Interface edits in an antibody Fv designed against a YCII-related domain-containing protein

Target, a YCII-related domain-containing protein from Gordonia amarae (possibly a single domain of it): MTFLLVNTLRADASGDARTEFRDAHIAHVQRNVESGLVTSLSRLFDTDGTTLIGGHFLLDTDSAAAAQAFYEQDPYVREGIWESTLMAKAEIVTPGAPPPPAVS

Starting Fv: VH: EVQLQQSGADLVKPGASVKLSCTASGFTFTKYYMHWVKQRPEQGLEWIGRINTNNGETKYDPKFQGKATITTDTSSNTAYLQLSSLTSEDTAVYYCASSDILTLYGMEYWGQGTSVTVSS VL: DIQMTQSPASLSASVGETVTITCRASGNVGDDLAWYQQKQGKSPQLLVYSVNKLADGVPSRFSGSGSGTQYSLKINSLQPEDFGSYYCQHTLVVPWTFGGGTKLEIK

Modelled complex:
């Protein structure tokens, strides 16, 4: 089992506020990629594909305490740059092989 | 330290292909995007595309779709740029550059450039 | 695609002067904005990242500012080594397009 986090940027988090804490946020993420805790991450955009609206993480742990600590240690959480977060325990399901492509 | 060493200058004929190389040292190759950038004589910089050295995924500026092909050999820490169907418009200096996949701060390290001349 | 419009295209200035180069994005690039310096005959070098963060070894007379779609690079008290070309670039989404460049020449 893994933990899934979906973080939403505060609507006014462009400019100086996000920039000020970006290095600390990246350092937090980098440490947890290196430790193997973070196994997947994404930048999330709205449907126009050019407006950043959030971030996504998968955490390789069964521990809710470890997932909560990762969340709480994020500078973007402490500074309110992540406006909201969905945290859920997830089972990753890998679909079966697709059928062979049709002959064209 | 960190170095991106590019292959030497090429003089090529119109219609041919060329393959440029960029060998990295001094950092963990699979933590970086490798980018290619074109600069025509007395002109500005054009971003061609990048490859994710960890998973091989490529992205290109639409202007270079079909012209440029970016590949890697992770065993030798080398990225390649292949340019096909060369014309005089392809005469330029080509740079490789690297950016950290996690930070996306920009192109932190640059190669010395490779001059490609397409002569008629 | 997001286009970067850089101005001026060329600029003449004297040592000791203060200059400002501007860059406009066709869409909001937030803090995903970098500046590069390219001296004659050399490779570009990262100068500023994340709008206003100086790359290692860059003197404090350089400063970046801006947000949304409007960005500036300011060089206080120009030195002889500052003459060359400057480029902005966004790093929000591919393609990572450059501005057209600004050639800074000695007056």
């Amino acid at each position: 089992m893994t933990f899934l986090l979906v973080n939403t940027l505060r609507a006014d988090a462009s400019g100086d506020a996000r920039t000020e804490f970006r290095d600390a946020h990246i350092a937090h993420v980098q440490r947890n990629v290196e430790s193997g805790l973070v196994t997947s991450l994404s930048r999330l955009f709205d449907t126009d594909g050019t407006t950043l609206i959030g971030g996504h993480f998968l955490l390789d742990t069964d521990s809710a305490a470890a997932a909560q600590a990762f969340y709480e240690q994020d500078p973007y959480v402490r500074e309110g740059i992540w406006e909201s977060t969905l945290m859920a325990k997830a089972e990753i399901v890998t679909p079966g092989a697709p059928p062979p492509p049709a002959v064209s | 330290e960190v170095q991106l060493q590019q292959s030497g200058a090429d003089l090529v004929k119109p219609g041919a292909s060329v393959k440029l190389s960029c060998t990295a040292s001094g950092f963990t190759f699979t933590k970086y995007y490798m980018h290619w950038v074109k600069q025509r004589p007395e002109q500005g910089l054009e971003w061609i595309g990048r490859i994710n050295t960890n998973n091989g995924e490529t992205k290109y500026d639409p202007k270079f779709q079909g012209k440029a092909t970016i590949t890697t050999d992770t065993s030798s820490n080398t990225a390649y740029l292949q340019l096909s169907s060369l014309t005089s418009e392809d005469t330029a200096v080509y740079y490789c550059a690297s950016s950290d996949i996690l930070t996306l701060y920009g192109m932190e390290y640059w190669g010395q450039g490779t001059s490609v001349t397409v002569s008629s | 695609d997001i286009q970067m419009t850089q101005s001026p295209a060329s600029l003449s200035a004297s040592v000791g002067e203060t200059v400002t180069i501007t860059c406009r994005a066709s869409g909001n690039v937030g803090d995903d904005l970098a500046w590069y310096q390219q001296k004659q005959g050399k490779s570009p070098q990262l100068l500023v990242y994340s709008v206003n963060k100086l790359a290692d070894g860059v003197p404090s007379r350089f400063s970046g500012s801006g947000s949304g779609t409007q960005y500036s690079l300011k060089i206080n008290s120009l030195q002889p080594e500052d003459f060359g070309s400057y480029y902005c670039q966004h790093t929000l989404v591919v393609p990572w397009t450059f501005g057209g460049g600004t050639k800074l020449e000695i007056k």

The site comprised helical residues between Ser14 and Glu34, the strand residues Arg43 and Phe45, and a loop from Gly49 to Leu52. Target residues carry no prefix here, while H: and L: mark the binder's heavy and light chains, each numbered sequentially. All structures and outcomes were computed rather than measured, so even plausible effects on binding remain predictions.

In the starting model, CDR-H3 lay against Arg22, Asp23, Ile26, Gln30, Leu41 and Arg43. Aspartates in CDR-L1 paired with Arg18 and Arg22, CDR-L3 covered Phe45, and H:Lys31 formed a salt bridge with Glu34. A script made each candidate by editing the current lead, the best design up to that point, against which it was then judged.

The first candidate, H:Tyr105His with L:Leu92Val, greatly underperformed the starting design in silico. H:Tyr105 in CDR-H3 had rested on Arg22 and hydrogen-bonded to Asp23, while L:Leu92 in CDR-L3 had contacted Phe45 and bonded through its backbone to Arg43. The shorter side chains may have fitted less well, but no reliable pose emerged to show this.

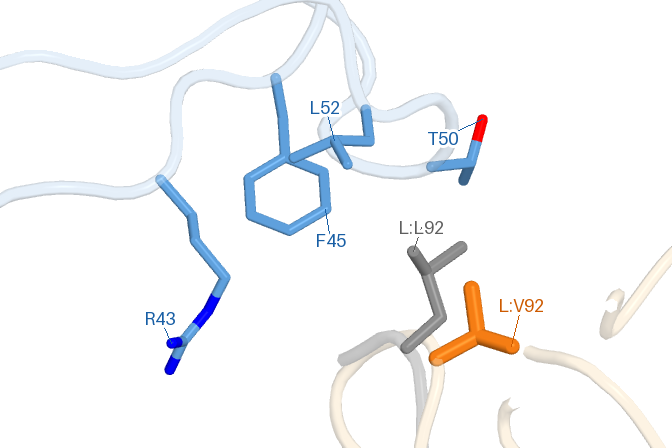
L:Leu92Val near Arg43 and Phe45, with the old side chain gray, the new one orange and target residues blue. Only one of the repeated predictions is pictured each time, with dashes for its possible hydrogen bonds; the discussion ignores those that don't recur across predictions.

H:Tyr105Phe with L:Asp32Tyr also underperformed by a wide margin. The edits removed the hydroxyl available to Asp23 and a CDR-L1 charge that had paired with Arg22. Either loss could have mattered, although the complex was too uncertain for new contacts to be assigned.

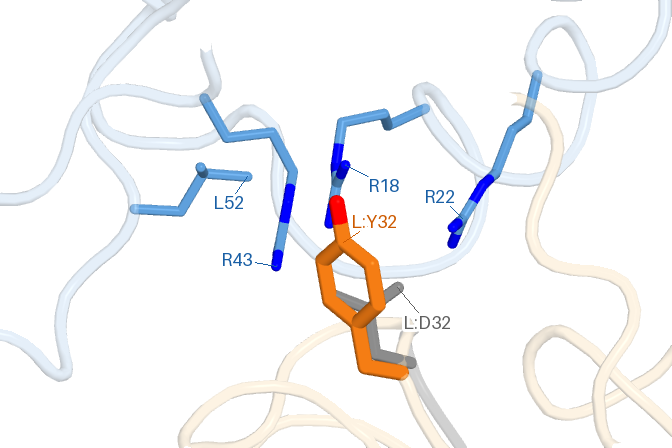
L:Asp32Tyr laid onto the earlier design's pose, near Arg18, Arg22 and Arg43.

Combining H:Leu104Tyr, L:Asp31Asn and L:Leu92Gly produced a large computed setback. H:Leu104 had lain against Arg43, L:Asp31 had formed salt bridges with Arg18 and Arg22, and L:Leu92 had covered Phe45. Lost charge and nonpolar surface were plausible causes, but the candidate could not be placed with confidence.

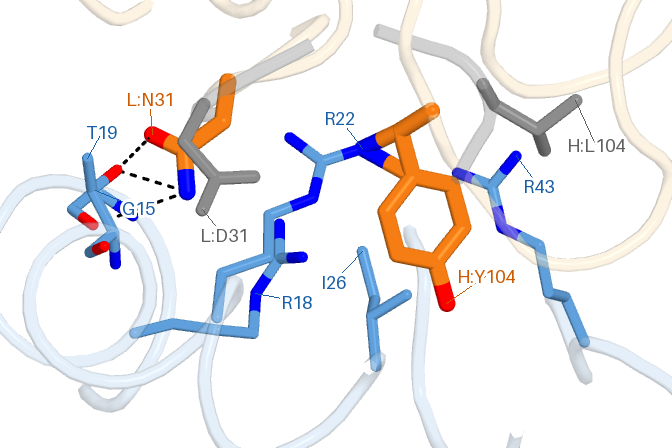
L:Asp31Asn and H:Leu104Tyr with Arg18, Thr19, Arg22 and Arg43.

L:Gly30Gln with L:Tyr49Arg greatly outperformed the starting design in silico and became the current lead. In CDR-L1, where glycine had made no stable contact, glutamine lay against Leu52 and hydrogen-bonded to that residue's backbone, while its own backbone bonded to Arg18. In the framework, a tyrosine that only grazed Asp23 gave way to an arginine that formed a salt bridge with it. Together these gains apparently outweighed the loss of the salt bridges from H:Lys31 to Glu34 and from L:Asp31 to Arg18.

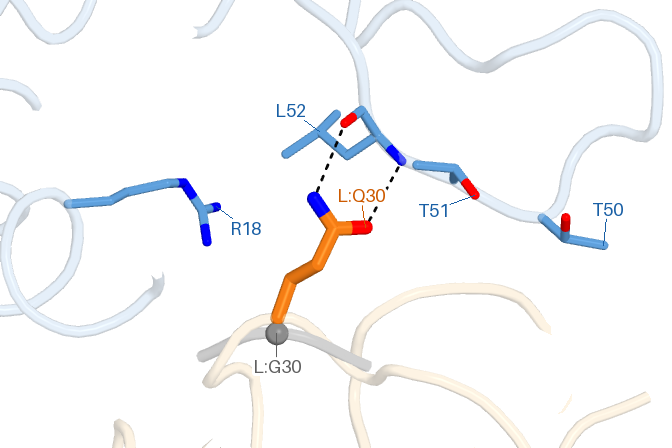
L:Gly30Gln with Arg18, Thr50, Thr51 and Leu52.

Adding H:Thr103Ser, L:Ser50Glu and L:Val93His gave a candidate that outperformed the current lead, and all three edits were kept. In CDR-L2, serine had scarcely reached Thr19 and Arg22, whereas glutamate packed against the former and paired with the latter, despite lying near the like-charged Asp23. L:Asp32 meanwhile lost its bridge to Arg22. L:His93 reached Thr50 as well as Phe45, and H:Ser103 kept the backbone bond to Arg22 but no longer touched Ile26. L:Gln30 also gained a bond to the Ser14 backbone and H:Lys31 regained Glu34, so the benefit could not be traced to one edit.

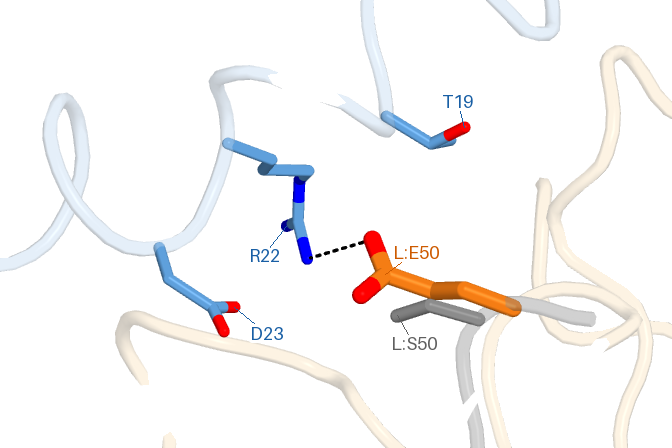
L:Ser50Glu with Thr19, Arg22 and Asp23.

L:Gln30Asp, together with the reversion L:Glu50Ser, underperformed severely in silico. Aspartate retained the backbone bond to Arg18 but lost Ser14 and Leu52, probably because it was shorter and lacked glutamine's hydrogen-bond donor. Serine gave up the salt bridge with Arg22.

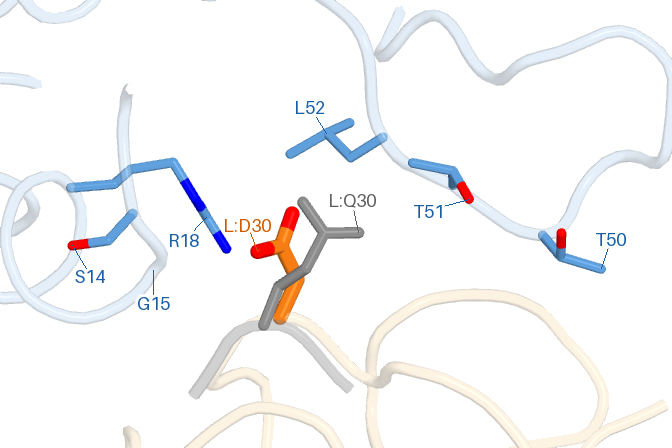
L:Gln30Asp with Ser14, Arg18 and Leu52.

The candidate carrying L:Gln30Phe and L:Asp31Glu underperformed the current lead. Phenylalanine lay against Thr51 and Leu52 but could not reproduce glutamine's bonds to the target backbone. L:Asp31 had by then settled against Gly15 and Asp16, bonding to the Asp16 backbone, and glutamate kept only the Gly15 contact. Nonpolar packing seemed a poor substitute for these hydrogen bonds.

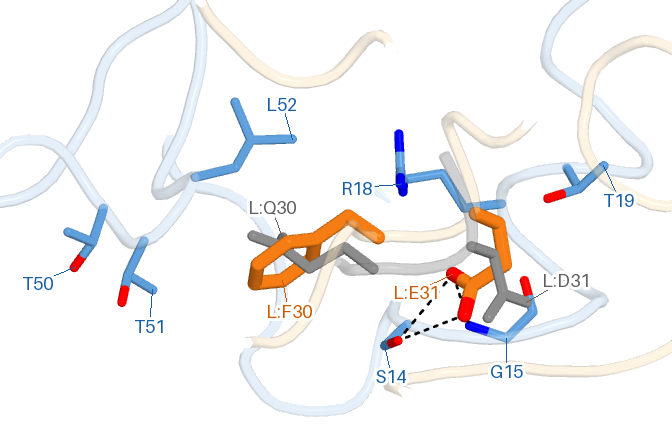
L:Gln30Phe and L:Asp31Glu with Ser14, Gly15, Thr51 and Leu52.

With H:Leu102Gly and H:Tyr105His, the design fell far behind in silico. The original CDR-H3 residues had supplied, respectively, packing against Gln30 and Leu41 and a hydrogen bond to Asp23. No dependable pose was found, but glycine may have both emptied the contact and loosened the loop.

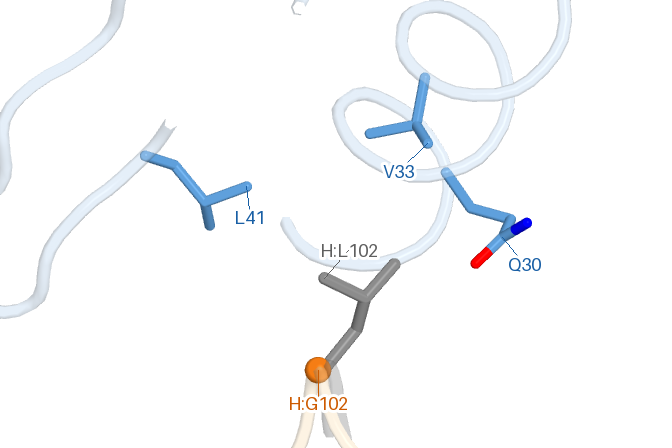
H:Leu102Gly laid onto the earlier design's pose, near Gln30, Val33 and Leu41.

H:Leu104Gln, L:Leu92Trp and L:His93Ala together underperformed heavily. Tryptophan kept the backbone bond to Arg43 and spread across Arg43, Phe45 and Leu52. However, glutamine nearly lost the leucine's contact with Arg43, alanine reached neither Phe45 nor Thr50, and L:Gln30 lost its bonds to Ser14 and Leu52. The larger ring may have disturbed neighboring contacts, or simply failed to offset the other edits.

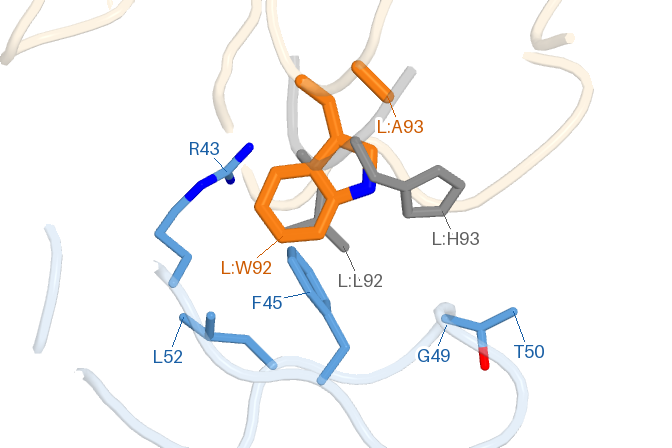
L:Leu92Trp and L:His93Ala with Arg43, Phe45, Thr50 and Leu52.

The pairing of H:Leu104Tyr with L:Asp31Glu underperformed in silico. Tyrosine still lay against Arg43, but glutamate lost the Asp16 backbone bond and only brushed Gly15 and Thr19. The links from L:Gln30 to Ser14 and from L:Glu50 to Arg22 also disappeared. Both candidates containing L:Glu31 had thus fallen short, suggesting that length mattered there even when charge was preserved.

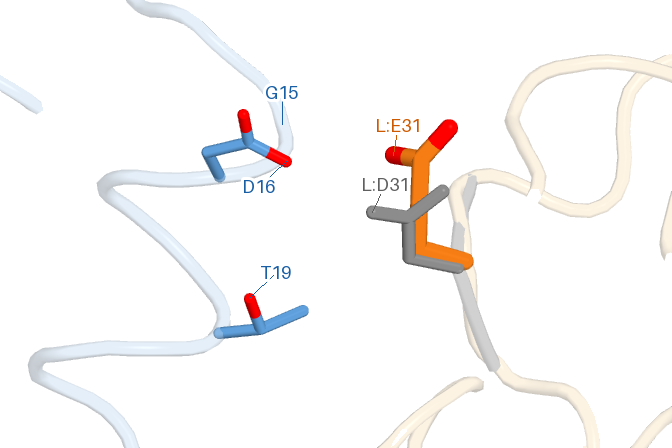
L:Asp31Glu with Gly15, Asp16 and Thr19.

L:Gln30Thr with L:Arg49His greatly underperformed the current lead. Threonine held only the backbone bond to Arg18, and histidine made no lasting contact in place of the Asp23 salt bridge. Both were probably too short, and histidine would also be mostly uncharged at neutral pH.

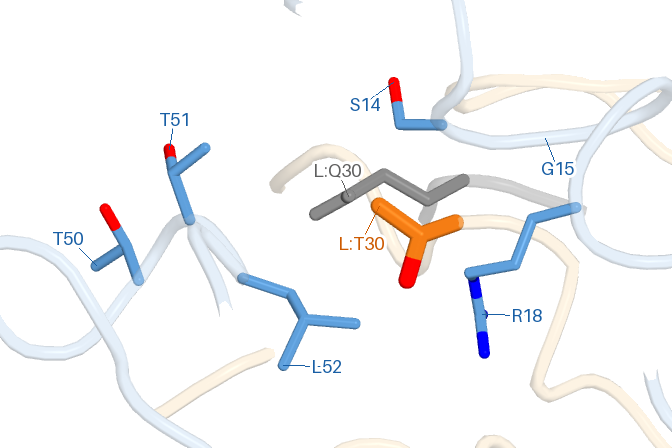
L:Gln30Thr with Ser14, Arg18 and Leu52.

A candidate bearing L:Lys53His and L:His93Thr underperformed in silico. In CDR-L2, lysine had bonded to the Thr19 backbone and paired with Asp23, whereas histidine hardly reached Asp23. Threonine kept Phe45 but lost Thr50. The result was consistent with a preference for long, positive side chains around Asp23, although that edit was not tested alone.

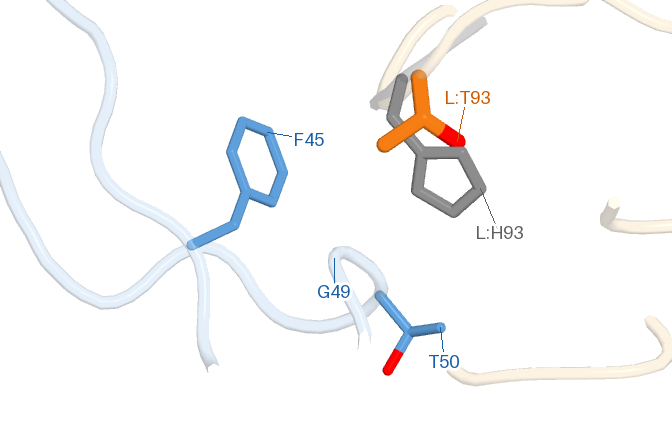
L:His93Thr with Phe45, Gly49 and Thr50.

H:Leu102Trp with L:Arg49Gln underperformed by a large margin. Tryptophan added Ile26, Val29 and Val33 to the leucine's contacts, but neutral glutamine lost Asp23. The H:Lys31 bridge to Glu34 and the H:Ser103 backbone bond to Arg22 also broke, possibly because the bulky ring shifted the heavy chain. Broader packing did not rescue the combination.

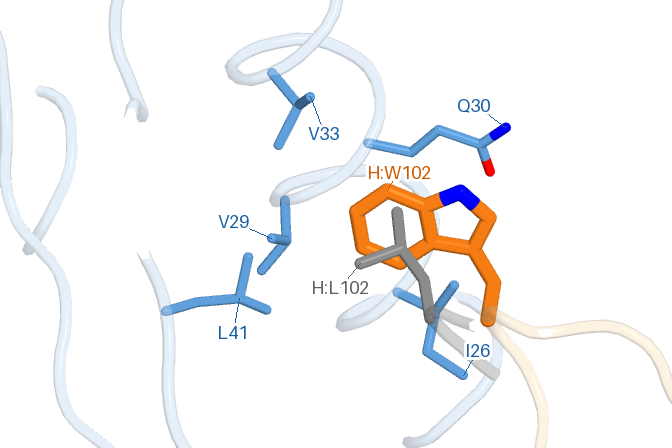
H:Leu102Trp with Ile26, Val29, Gln30, Val33 and Leu41.

Introducing H:Leu102Glu and L:Glu50Tyr left the design far below the current lead in silico. One edit put a charge where leucine had met Gln30 and Leu41, and the other removed the acid paired with Arg22. Both were plausibly costly, though the model offered no trustworthy arrangement to inspect.

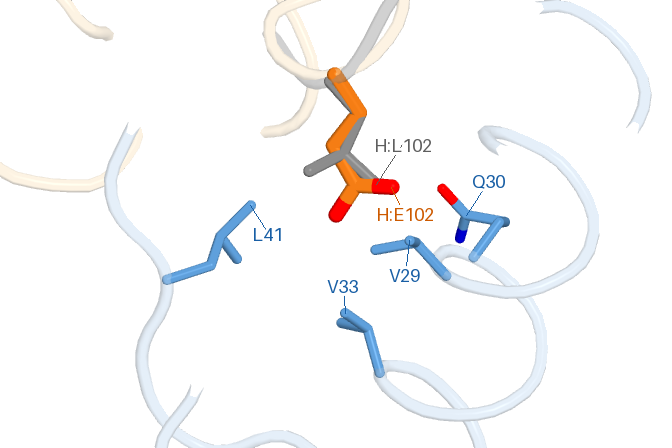
H:Leu102Glu laid onto the earlier design's pose, near Val29, Gln30, Val33 and Leu41.

L:Asp31Tyr with L:Leu92Gly underperformed sharply. Tyrosine lay across Gly15, Asp16 and Thr19 without the aspartate's hydrogen bond. Glycine lost most of the Phe45 contact and also the backbone bond to Arg43, suggesting that a substantial side chain had helped hold this part of CDR-L3 against the strand.

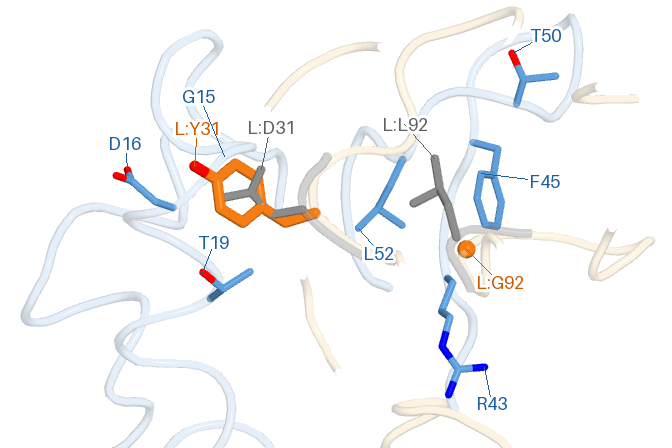
L:Asp31Tyr and L:Leu92Gly with Gly15, Asp16, Thr19, Arg43 and Phe45.

H:Thr53Ala with H:Leu102Ile outperformed the current lead in silico, and both edits were retained. Isoleucine kept Gln30 and exchanged Leu41 for Ile26 and Val33, so its earlier branching may have suited the helical face better. Position H:53 in CDR-H2 made no persistent target contact before or after, and the contacts did not explain any part it played.

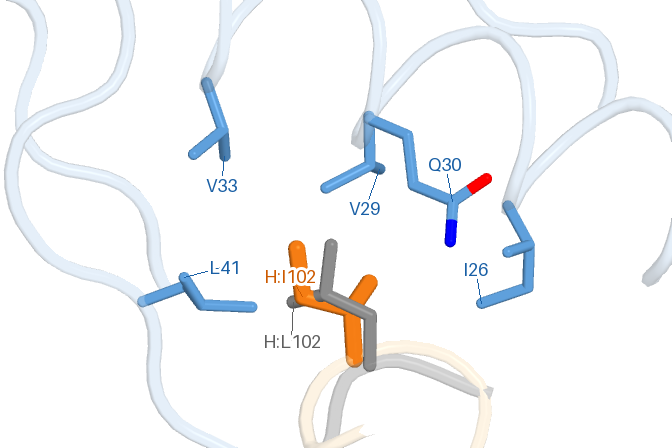
H:Leu102Ile with Ile26, Gln30, Val33 and Leu41.

This candidate was the best overall and far outperformed the starting design in silico, with a confidently predicted interface. It carried H:Thr53Ala, H:Leu102Ile, H:Thr103Ser, L:Gly30Gln, L:Tyr49Arg, L:Ser50Glu and L:Val93His.

Final Fv: VH: EVQLQQSGADLVKPGASVKLSCTASGFTFTKYYMHWVKQRPEQGLEWIGRINANNGETKYDPKFQGKATITTDTSSNTAYLQLSSLTSEDTAVYYCASSDIISLYGMEYWGQGTSVTVSS VL: DIQMTQSPASLSASVGETVTITCRASGNVQDDLAWYQQKQGKSPQLLVREVNKLADGVPSRFSGSGSGTQYSLKINSLQPEDFGSYYCQHTLHVPWTFGGGTKLEIK

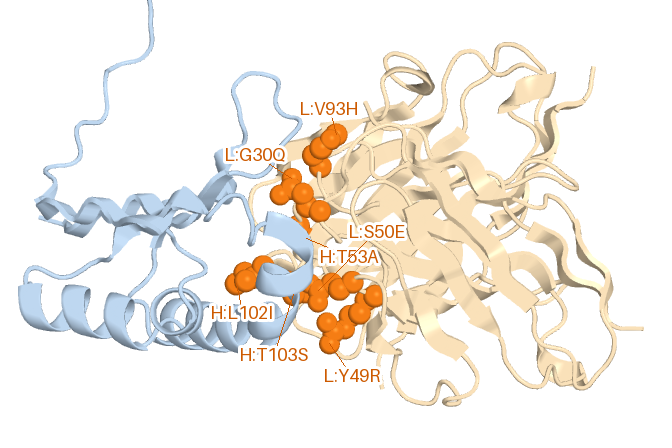
The whole final complex, with the target pale blue, the binder pale orange and side chains that differ from the start as orange spheres.

Because edits always came in groups, preferences at single positions remained inferences. The predictions favored a binder that complemented the target's mixed charges. L:Arg49 and L:Lys53 paired with Asp23, which also hydrogen-bonded to H:Tyr105, while L:Glu50 paired with Arg22, L:Asp32 with Arg18 and Arg43, and H:Lys31 with Glu34. They also favored polar side chains of suitable reach for the target backbone, namely glutamine at L:30 for Ser14 and Leu52, and aspartate at L:31 for Asp16.

For packing, the predictions favored medium-sized aliphatic residues, with isoleucine at H:102 against Ile26, Gln30 and Val33, leucine at H:104 against Arg43, and leucine at L:92 against Phe45. Histidine at L:93 extended that surface to Thr50. They disfavored combinations that neutralized the partners of Arg22 or Asp23, replaced L:Gln30, L:Asp31 or H:Tyr105, put a negative charge at H:102, or placed glycine or tryptophan at H:102 or L:92.